The target was a phage tail tube protein from Acetobacteraceae.

Target sequence: MAYQPGALAGTSYLTVGGLALPVVSGVGYGVSRSQKETLTGQDGVHGFSVKPIPGFIKAVVRDIAEISVAEFEAMEDVPVSLELANGKRISGNGMWCVGAIEVNSDEATIELRFEGPDVEET

Starting antibody Fv, numbered sequentially along each chain: VH: EVQLVESGGGLVKPGGSLKLSCAASGFIFSQYLMSWVRQSPEKRLEWVATIDNLALDDYYPDSVKGRFTISRDNAKNTLYLQMSSLRSDDTAIYYCTRNIVLKQAFDYWGQGTILTVSS VL: DIVVTQSPKFMSTSAGDRVSITCKARQDIRKHLNWYQQKPGQSPKLLIYRATKRNTGVPDRFTGSGSGTDFTLTISSVQSEDVADYFCQQSLQYPLTFGAGTKLELK

All structures, and every verdict on whether binding rose, fell or held, were computed rather than measured.

## Mutant 1

The first swap was heavy-chain isoleucine 100 to serine, in CDR-H3, where Ile100 had no consistent target contact. With it installed, the antibody was predicted to be a superior binder, and this became the parent sequence. Serine made no lasting contact either, but heavy-chain Gln31 and Gln104 gained hydrogen bonds to the backbone of target Ile64 and Gly17, respectively. The benefit was probably indirect.

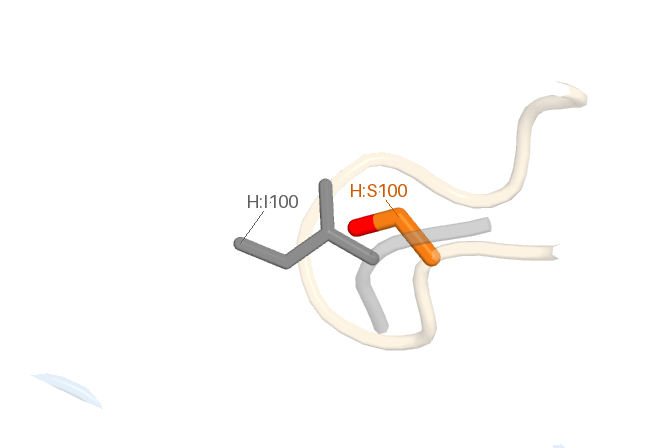
Heavy-chain isoleucine 100 to serine, with the old side chain gray and the new one orange; target residues, blue in close-ups, are too distant to appear. In every panel, a dashed line is a polar contact in that particular model; some don't hold up in repeat predictions, and the text doesn't count them.

## Mutant 2

Light-chain arginine 30 to glutamine replaced a CDR-L1 residue that lay against target Asp77 and formed a salt bridge with it. Predicted affinity worsened sharply. No reliable binding pose emerged, plausibly because neutral glutamine could not preserve the charge pairing.

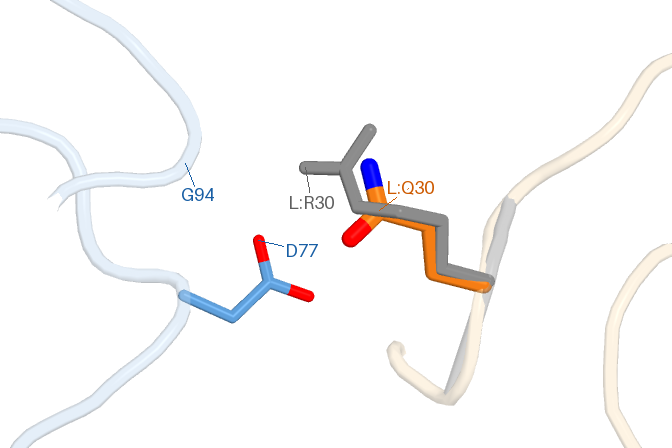
Light-chain arginine 30 to glutamine, overlaid on the parent pose, with target Asp77 and Gly94.

## Mutant 3

Heavy-chain aspartate 52 to phenylalanine altered a CDR-H2 residue that only grazed target Gly18. The swap was expected to weaken the complex greatly. The antibody could not be placed with confidence, suggesting that this spot had no room for an aromatic ring.

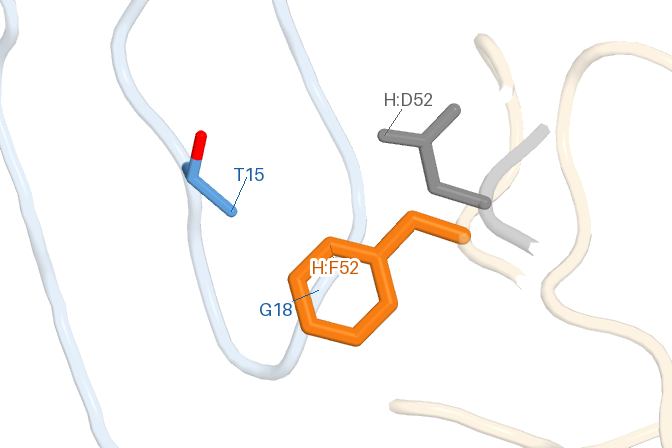
Heavy-chain aspartate 52 to phenylalanine, with target Thr15 and Gly18.

## Mutant 4

Next came heavy-chain glutamine 31 to glutamate, in CDR-H1. Gln31 had rested on target Ile64 and Ala65 and hydrogen-bonded to the backbone of Ile64 and Glu66. The mutant was modelled as a superior binder and became the parent sequence.

Glu31 bonded to the backbone of Ala65 and Glu66 and extended its packing to Glu66, which heavy-chain Tyr32 now also contacted. Carboxylates accept hydrogen bonds well from backbone amides, which may have outweighed the like charge of Glu66 nearby.

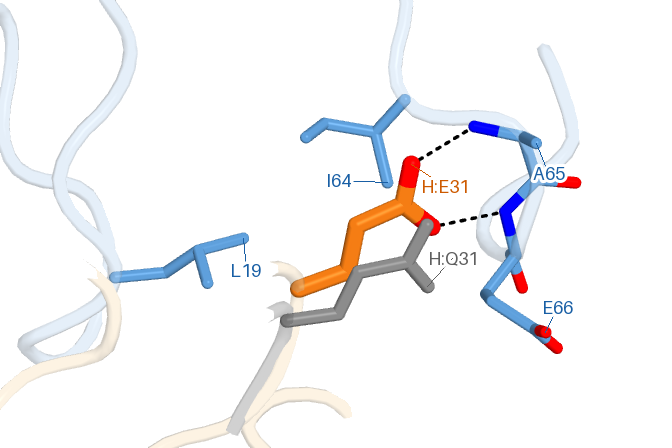
Heavy-chain glutamine 31 to glutamate, with target Leu19, Ile64, Ala65 and Glu66.

## Mutant 5

Heavy-chain leucine 33 to asparagine changed a CDR-H1 residue nestled against target Gly18 and Leu19. Computed affinity fell steeply. The pose became uncertain, probably because a polar amide was a poor partner for this nonpolar patch.

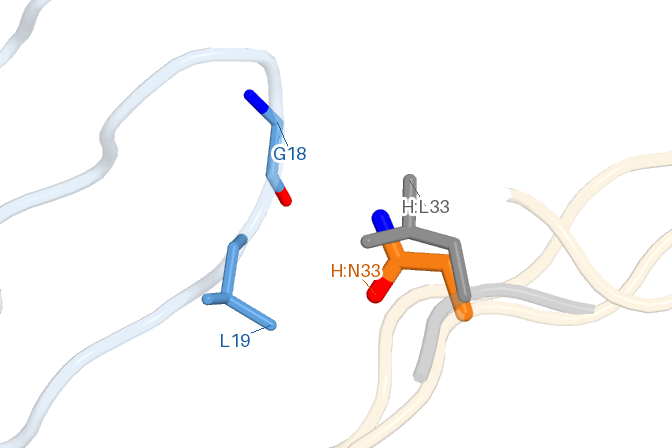
Heavy-chain leucine 33 to asparagine, overlaid on the parent pose, with target Gly18 and Leu19.

## Mutant 6

Heavy-chain tyrosine 32 to histidine exchanged the ring that leaned on target Glu66. This was expected to strengthen the complex, and it was carried forward. His32 kept the packing and added a hydrogen bond to Glu66. That bond likely compensated for packing lost between heavy-chain Glu31 and target Glu66, and between heavy-chain Val101 and target Gly17.

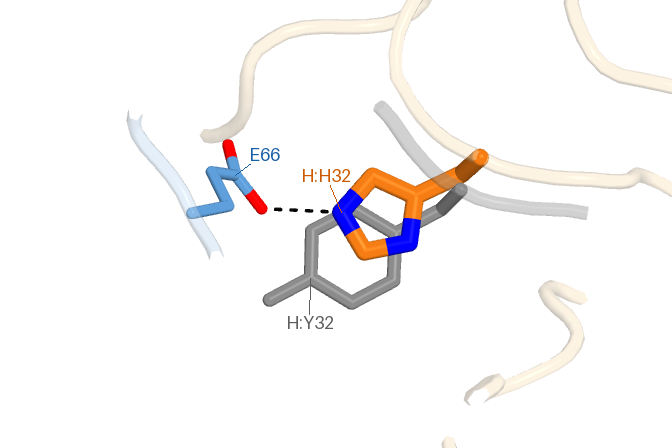
Heavy-chain tyrosine 32 to histidine, with target Glu66.

## Mutant 7

Heavy-chain leucine 102 to lysine replaced a CDR-H3 residue touching Met75 and the helical Glu71 of the target. The result was predicted to be an inferior binder.

Lys102 contacted only Glu71, without forming a salt bridge. Heavy-chain His32 lost its hydrogen bond to target Glu66, and heavy-chain Glu31 shifted its packing from Ala65 to Glu66. The site may have preferred an uncharged, largely nonpolar side chain.

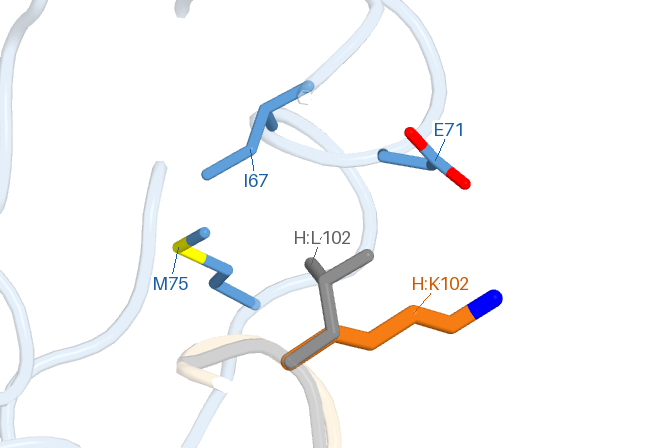
Heavy-chain leucine 102 to lysine, with target Ile67, Glu71 and Met75.

## Mutant 8

Heavy-chain leucine 54 to threonine shortened a CDR-H2 side chain that sat on the target strand residues Tyr13, Ala20 and Pro22. Modelled affinity was much worse. No dependable pose was found; the smaller, more polar threonine presumably covered this hydrophobic surface poorly.

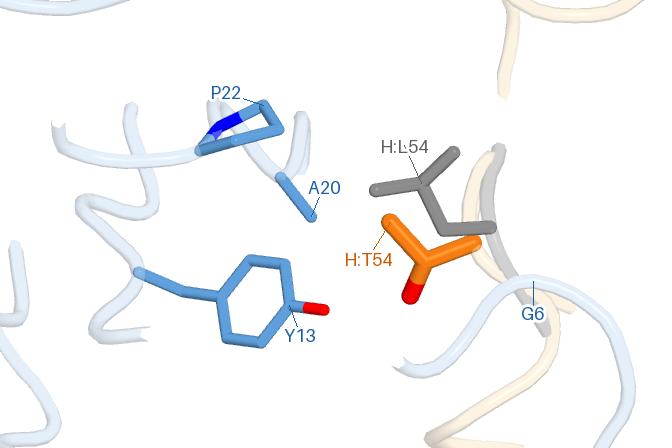
Heavy-chain leucine 54 to threonine, overlaid on the parent pose, with target Tyr13, Ala20 and Pro22.

## Mutant 9

This mutant combined heavy-chain phenylalanine 27 to serine with heavy-chain glutamate 31 to leucine. Phe27 had just brushed target Glu66, while Glu31 contacted Ile64 and Ala65 and bonded to the Ala65 and Glu66 backbone. The pair was expected to weaken the complex.

Ser27 had no stable contact, and Leu31 lay along Ile64, Ala65 and Glu66 without hydrogen bonds. Heavy-chain Ile28 lost its hold on Glu66 and heavy-chain His32 lost its bond there, although heavy-chain Leu54 reached Ile64. The depleted polar network was a likely cause, but neither swap could be blamed alone.

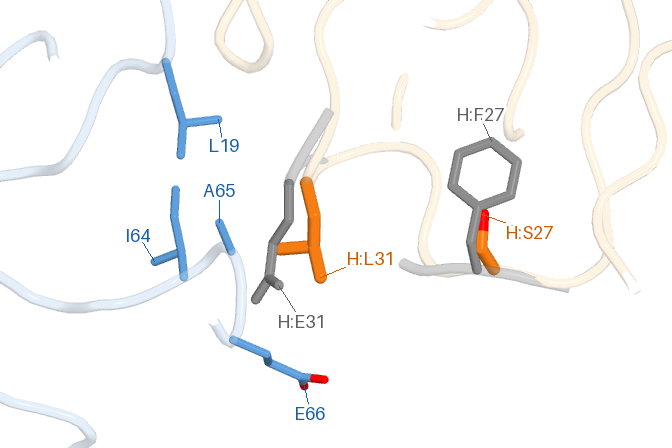
Heavy-chain phenylalanine 27 to serine and glutamate 31 to leucine, with target Ile64, Ala65 and Glu66.

## Mutant 10

Heavy-chain isoleucine 28 to valine trimmed a CDR-H1 residue that touched target Glu66 and hydrogen-bonded to it through its own backbone. The mutant was predicted to be a roughly equivalent binder, and the parent sequence stayed. Valine kept the same interactions, so the extra methyl group apparently mattered little.

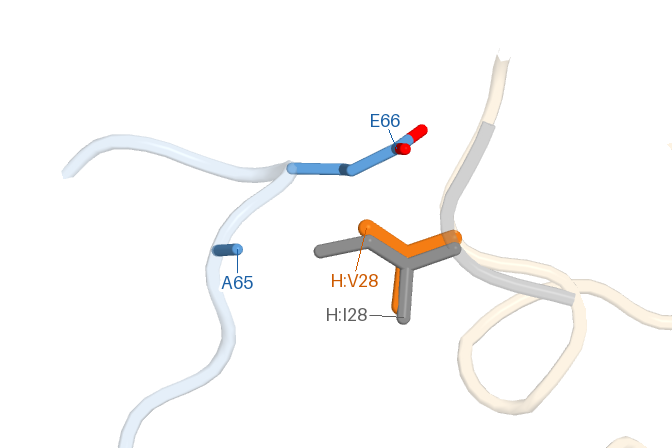
Heavy-chain isoleucine 28 to valine, with target Ala65 and Glu66.

## Mutant 11

Heavy-chain glutamate 31 to glutamine restored the original residue, removing the carboxylate that engaged the backbone of target Ala65 and Glu66. Predicted affinity worsened greatly.

Gln31 still rested on Ile64 and Ala65 but bonded to the backbone of Ile64 and Glu66, and heavy-chain His32 no longer packed against Glu66. The direction agreed with mutant 4, though these modest changes did not explain the size of the drop.

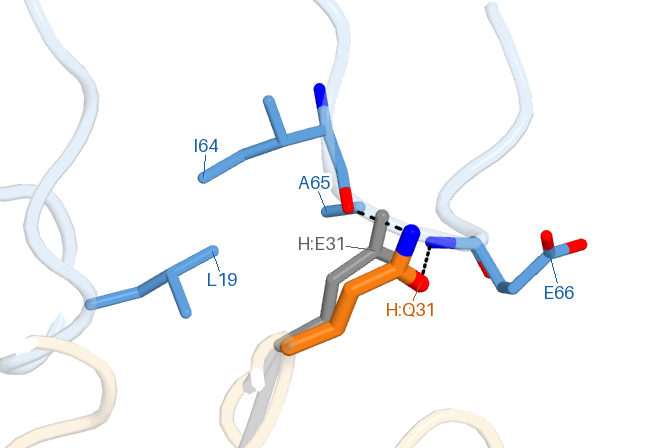
Heavy-chain glutamate 31 to glutamine, with target Ile64, Ala65 and Glu66.

## Mutant 12

Heavy-chain leucine 102 to tyrosine put a ring where leucine had met target Glu71 and Met75. The complex was expected to be about as strong as before, and the swap was not kept. Tyr102 traded Met75 for Ala74, while heavy-chain Glu31 moved its packing from target Ala65 to Glu66. A different bulky, uncharged group seemed to serve equally well.

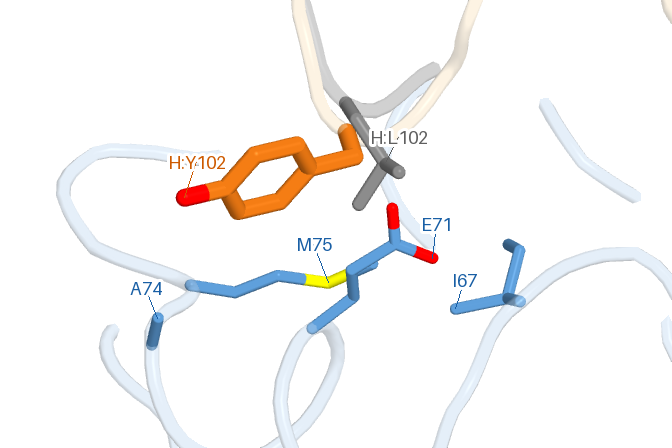
Heavy-chain leucine 102 to tyrosine, with target Glu71, Ala74 and Met75.

## Mutant 13

Heavy-chain asparagine 53 to methionine changed a CDR-H2 residue that fitted against target Leu19 and Ala20 and hydrogen-bonded to the Ala20 backbone. This gave a far inferior binder in the prediction. The pose was unresolved, perhaps because methionine could not reproduce the amide's bond to the strand.

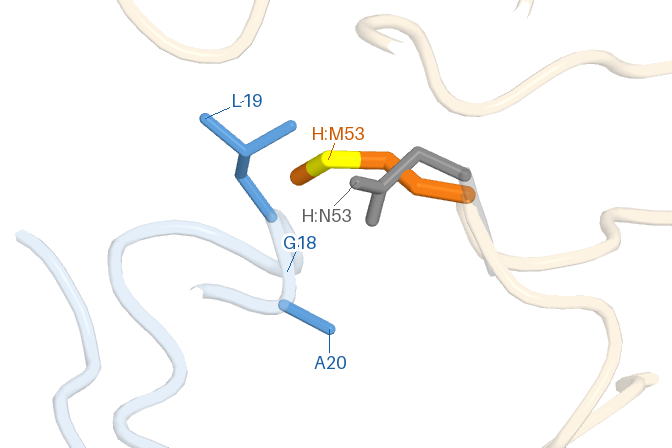
Heavy-chain asparagine 53 to methionine, overlaid on the parent pose, with target Gly18, Leu19 and Ala20.

## Mutant 14

Heavy-chain asparagine 53 to tyrosine replaced the same contacts with target Leu19 and Ala20. Computed affinity dropped heavily. Again there was no trustworthy pose. Tyrosine can hydrogen-bond, but its hydroxyl probably reached too far to stand in for a compact amide.

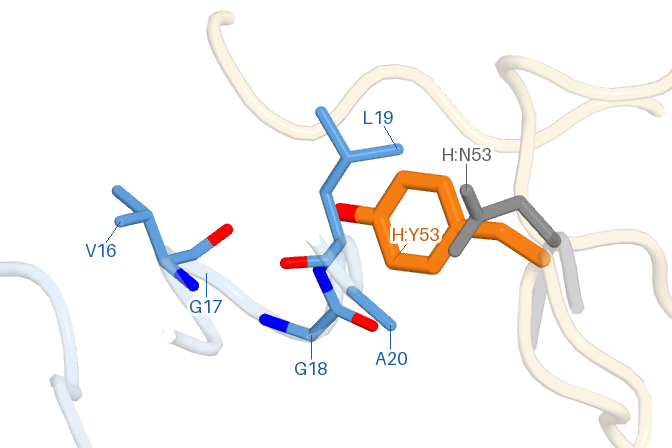
Heavy-chain asparagine 53 to tyrosine, overlaid on the parent pose, with target Val16 through Ala20.

## Mutant 15

Heavy-chain isoleucine 28 to arginine was paired with light-chain arginine 30 to glycine. The old residues had engaged target Glu66 and Asp77, respectively. Together the swaps were expected to weaken the complex severely. No convincing pose remained. Given mutant 2, losing the Asp77 salt bridge could have sufficed, so the effect of Arg28 stayed unknown.

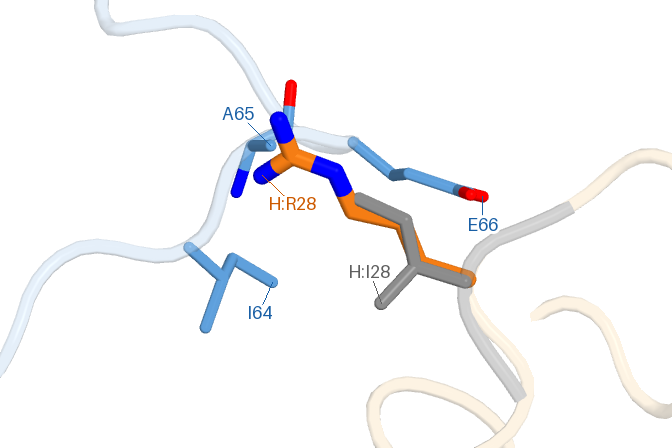
Heavy-chain isoleucine 28 to arginine, overlaid on the parent pose, with target Ile64, Ala65 and Glu66.

## Mutant 16

Heavy-chain aspartate 52 to asparagine came with heavy-chain glutamine 104 to asparagine. Asp52 had skimmed target Gly18, and Gln104 had bonded to the Gly17 backbone. With both installed, the antibody was predicted to be a superior binder and became the parent sequence.

Asn52 lightly touched Gly18 and Ala20, while Asn104 had no persistent contact. Heavy-chain Val101 regained target Gly17, and heavy-chain His32 lost its packing on target Glu66. These shifts did not clearly explain the gain, and neither swap was tested alone.

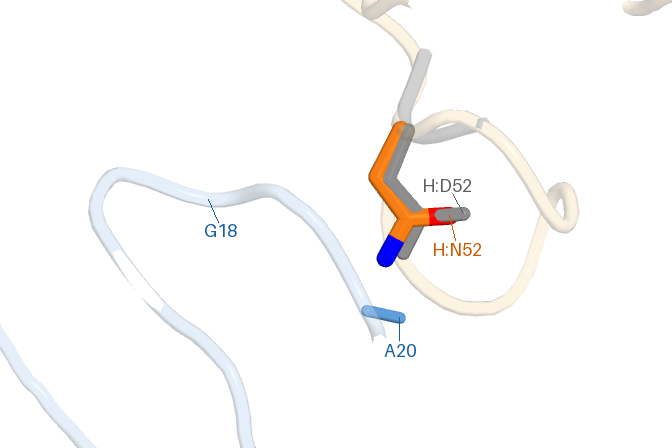
Heavy-chain aspartate 52 to asparagine, with target Gly18 and Ala20.

## Mutant 17

Heavy-chain leucine 54 to proline was combined with light-chain arginine 30 to histidine. Leu54 had covered target Tyr13, Ala20 and Pro22, and Arg30 had paired with Asp77. Predicted affinity worsened drastically. The model settled on no clear pose. Either swap could have been responsible, since proline is short and rigid and histidine is mostly uncharged.

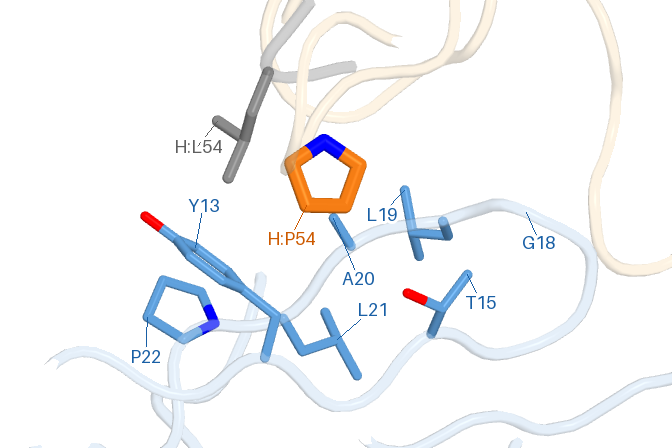
Heavy-chain leucine 54 to proline, overlaid on the parent pose, with target Tyr13, Ala20 and Pro22.

## Final design

Mutant 16 was the best overall, with a confidently modelled interface and much stronger predicted binding than the start. It carried heavy-chain Glu31, His32, Asn52, Ser100 and Asn104.

Final sequence: VH: EVQLVESGGGLVKPGGSLKLSCAASGFIFSEHLMSWVRQSPEKRLEWVATINNLALDDYYPDSVKGRFTISRDNAKNTLYLQMSSLRSDDTAIYYCTRNSVLKNAFDYWGQGTILTVSS VL: DIVVTQSPKFMSTSAGDRVSITCKARQDIRKHLNWYQQKPGQSPKLLIYRATKRNTGVPDRFTGSGSGTDFTLTISSVQSEDVADYFCQQSLQYPLTFGAGTKLELK

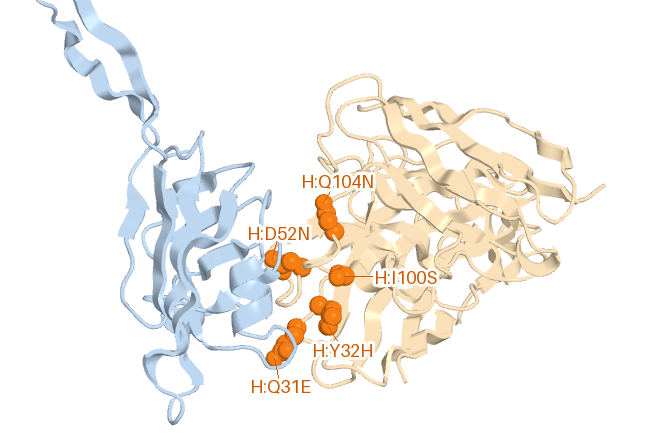
The final complex, with the target pale blue, the antibody pale orange and the changed side chains as orange spheres.

## What the target wanted

Along the target surface formed by Tyr13 and Gly18 to Pro22, the predictions favored hydrophobic leucines at heavy-chain 33 and 54, and a compact amide at heavy-chain 53 to bond with the Ala20 backbone. At the target's Ile64 to Glu66 loop, they favored hydrogen bonding from heavy-chain Glu31 and His32, with isoleucine or valine at heavy-chain 28.

At target Asp77, they favored keeping the positive charge of light-chain Arg30. Light-chain His32 and Arg50 also bonded to target Asp77 and the Glu76 backbone, respectively, but were never varied. Heavy-chain 102 accepted leucine or tyrosine beside target Glu71. Serine was preferred to isoleucine at heavy-chain 100, and asparagines at heavy-chain 52 and 104 were favored as a pair.

The predictions argued against removing light-chain Arg30 and, in the heavy chain, against large side chains at 52 or 53, small polar ones at 33 or 54, glutamine at 31 and lysine at 102.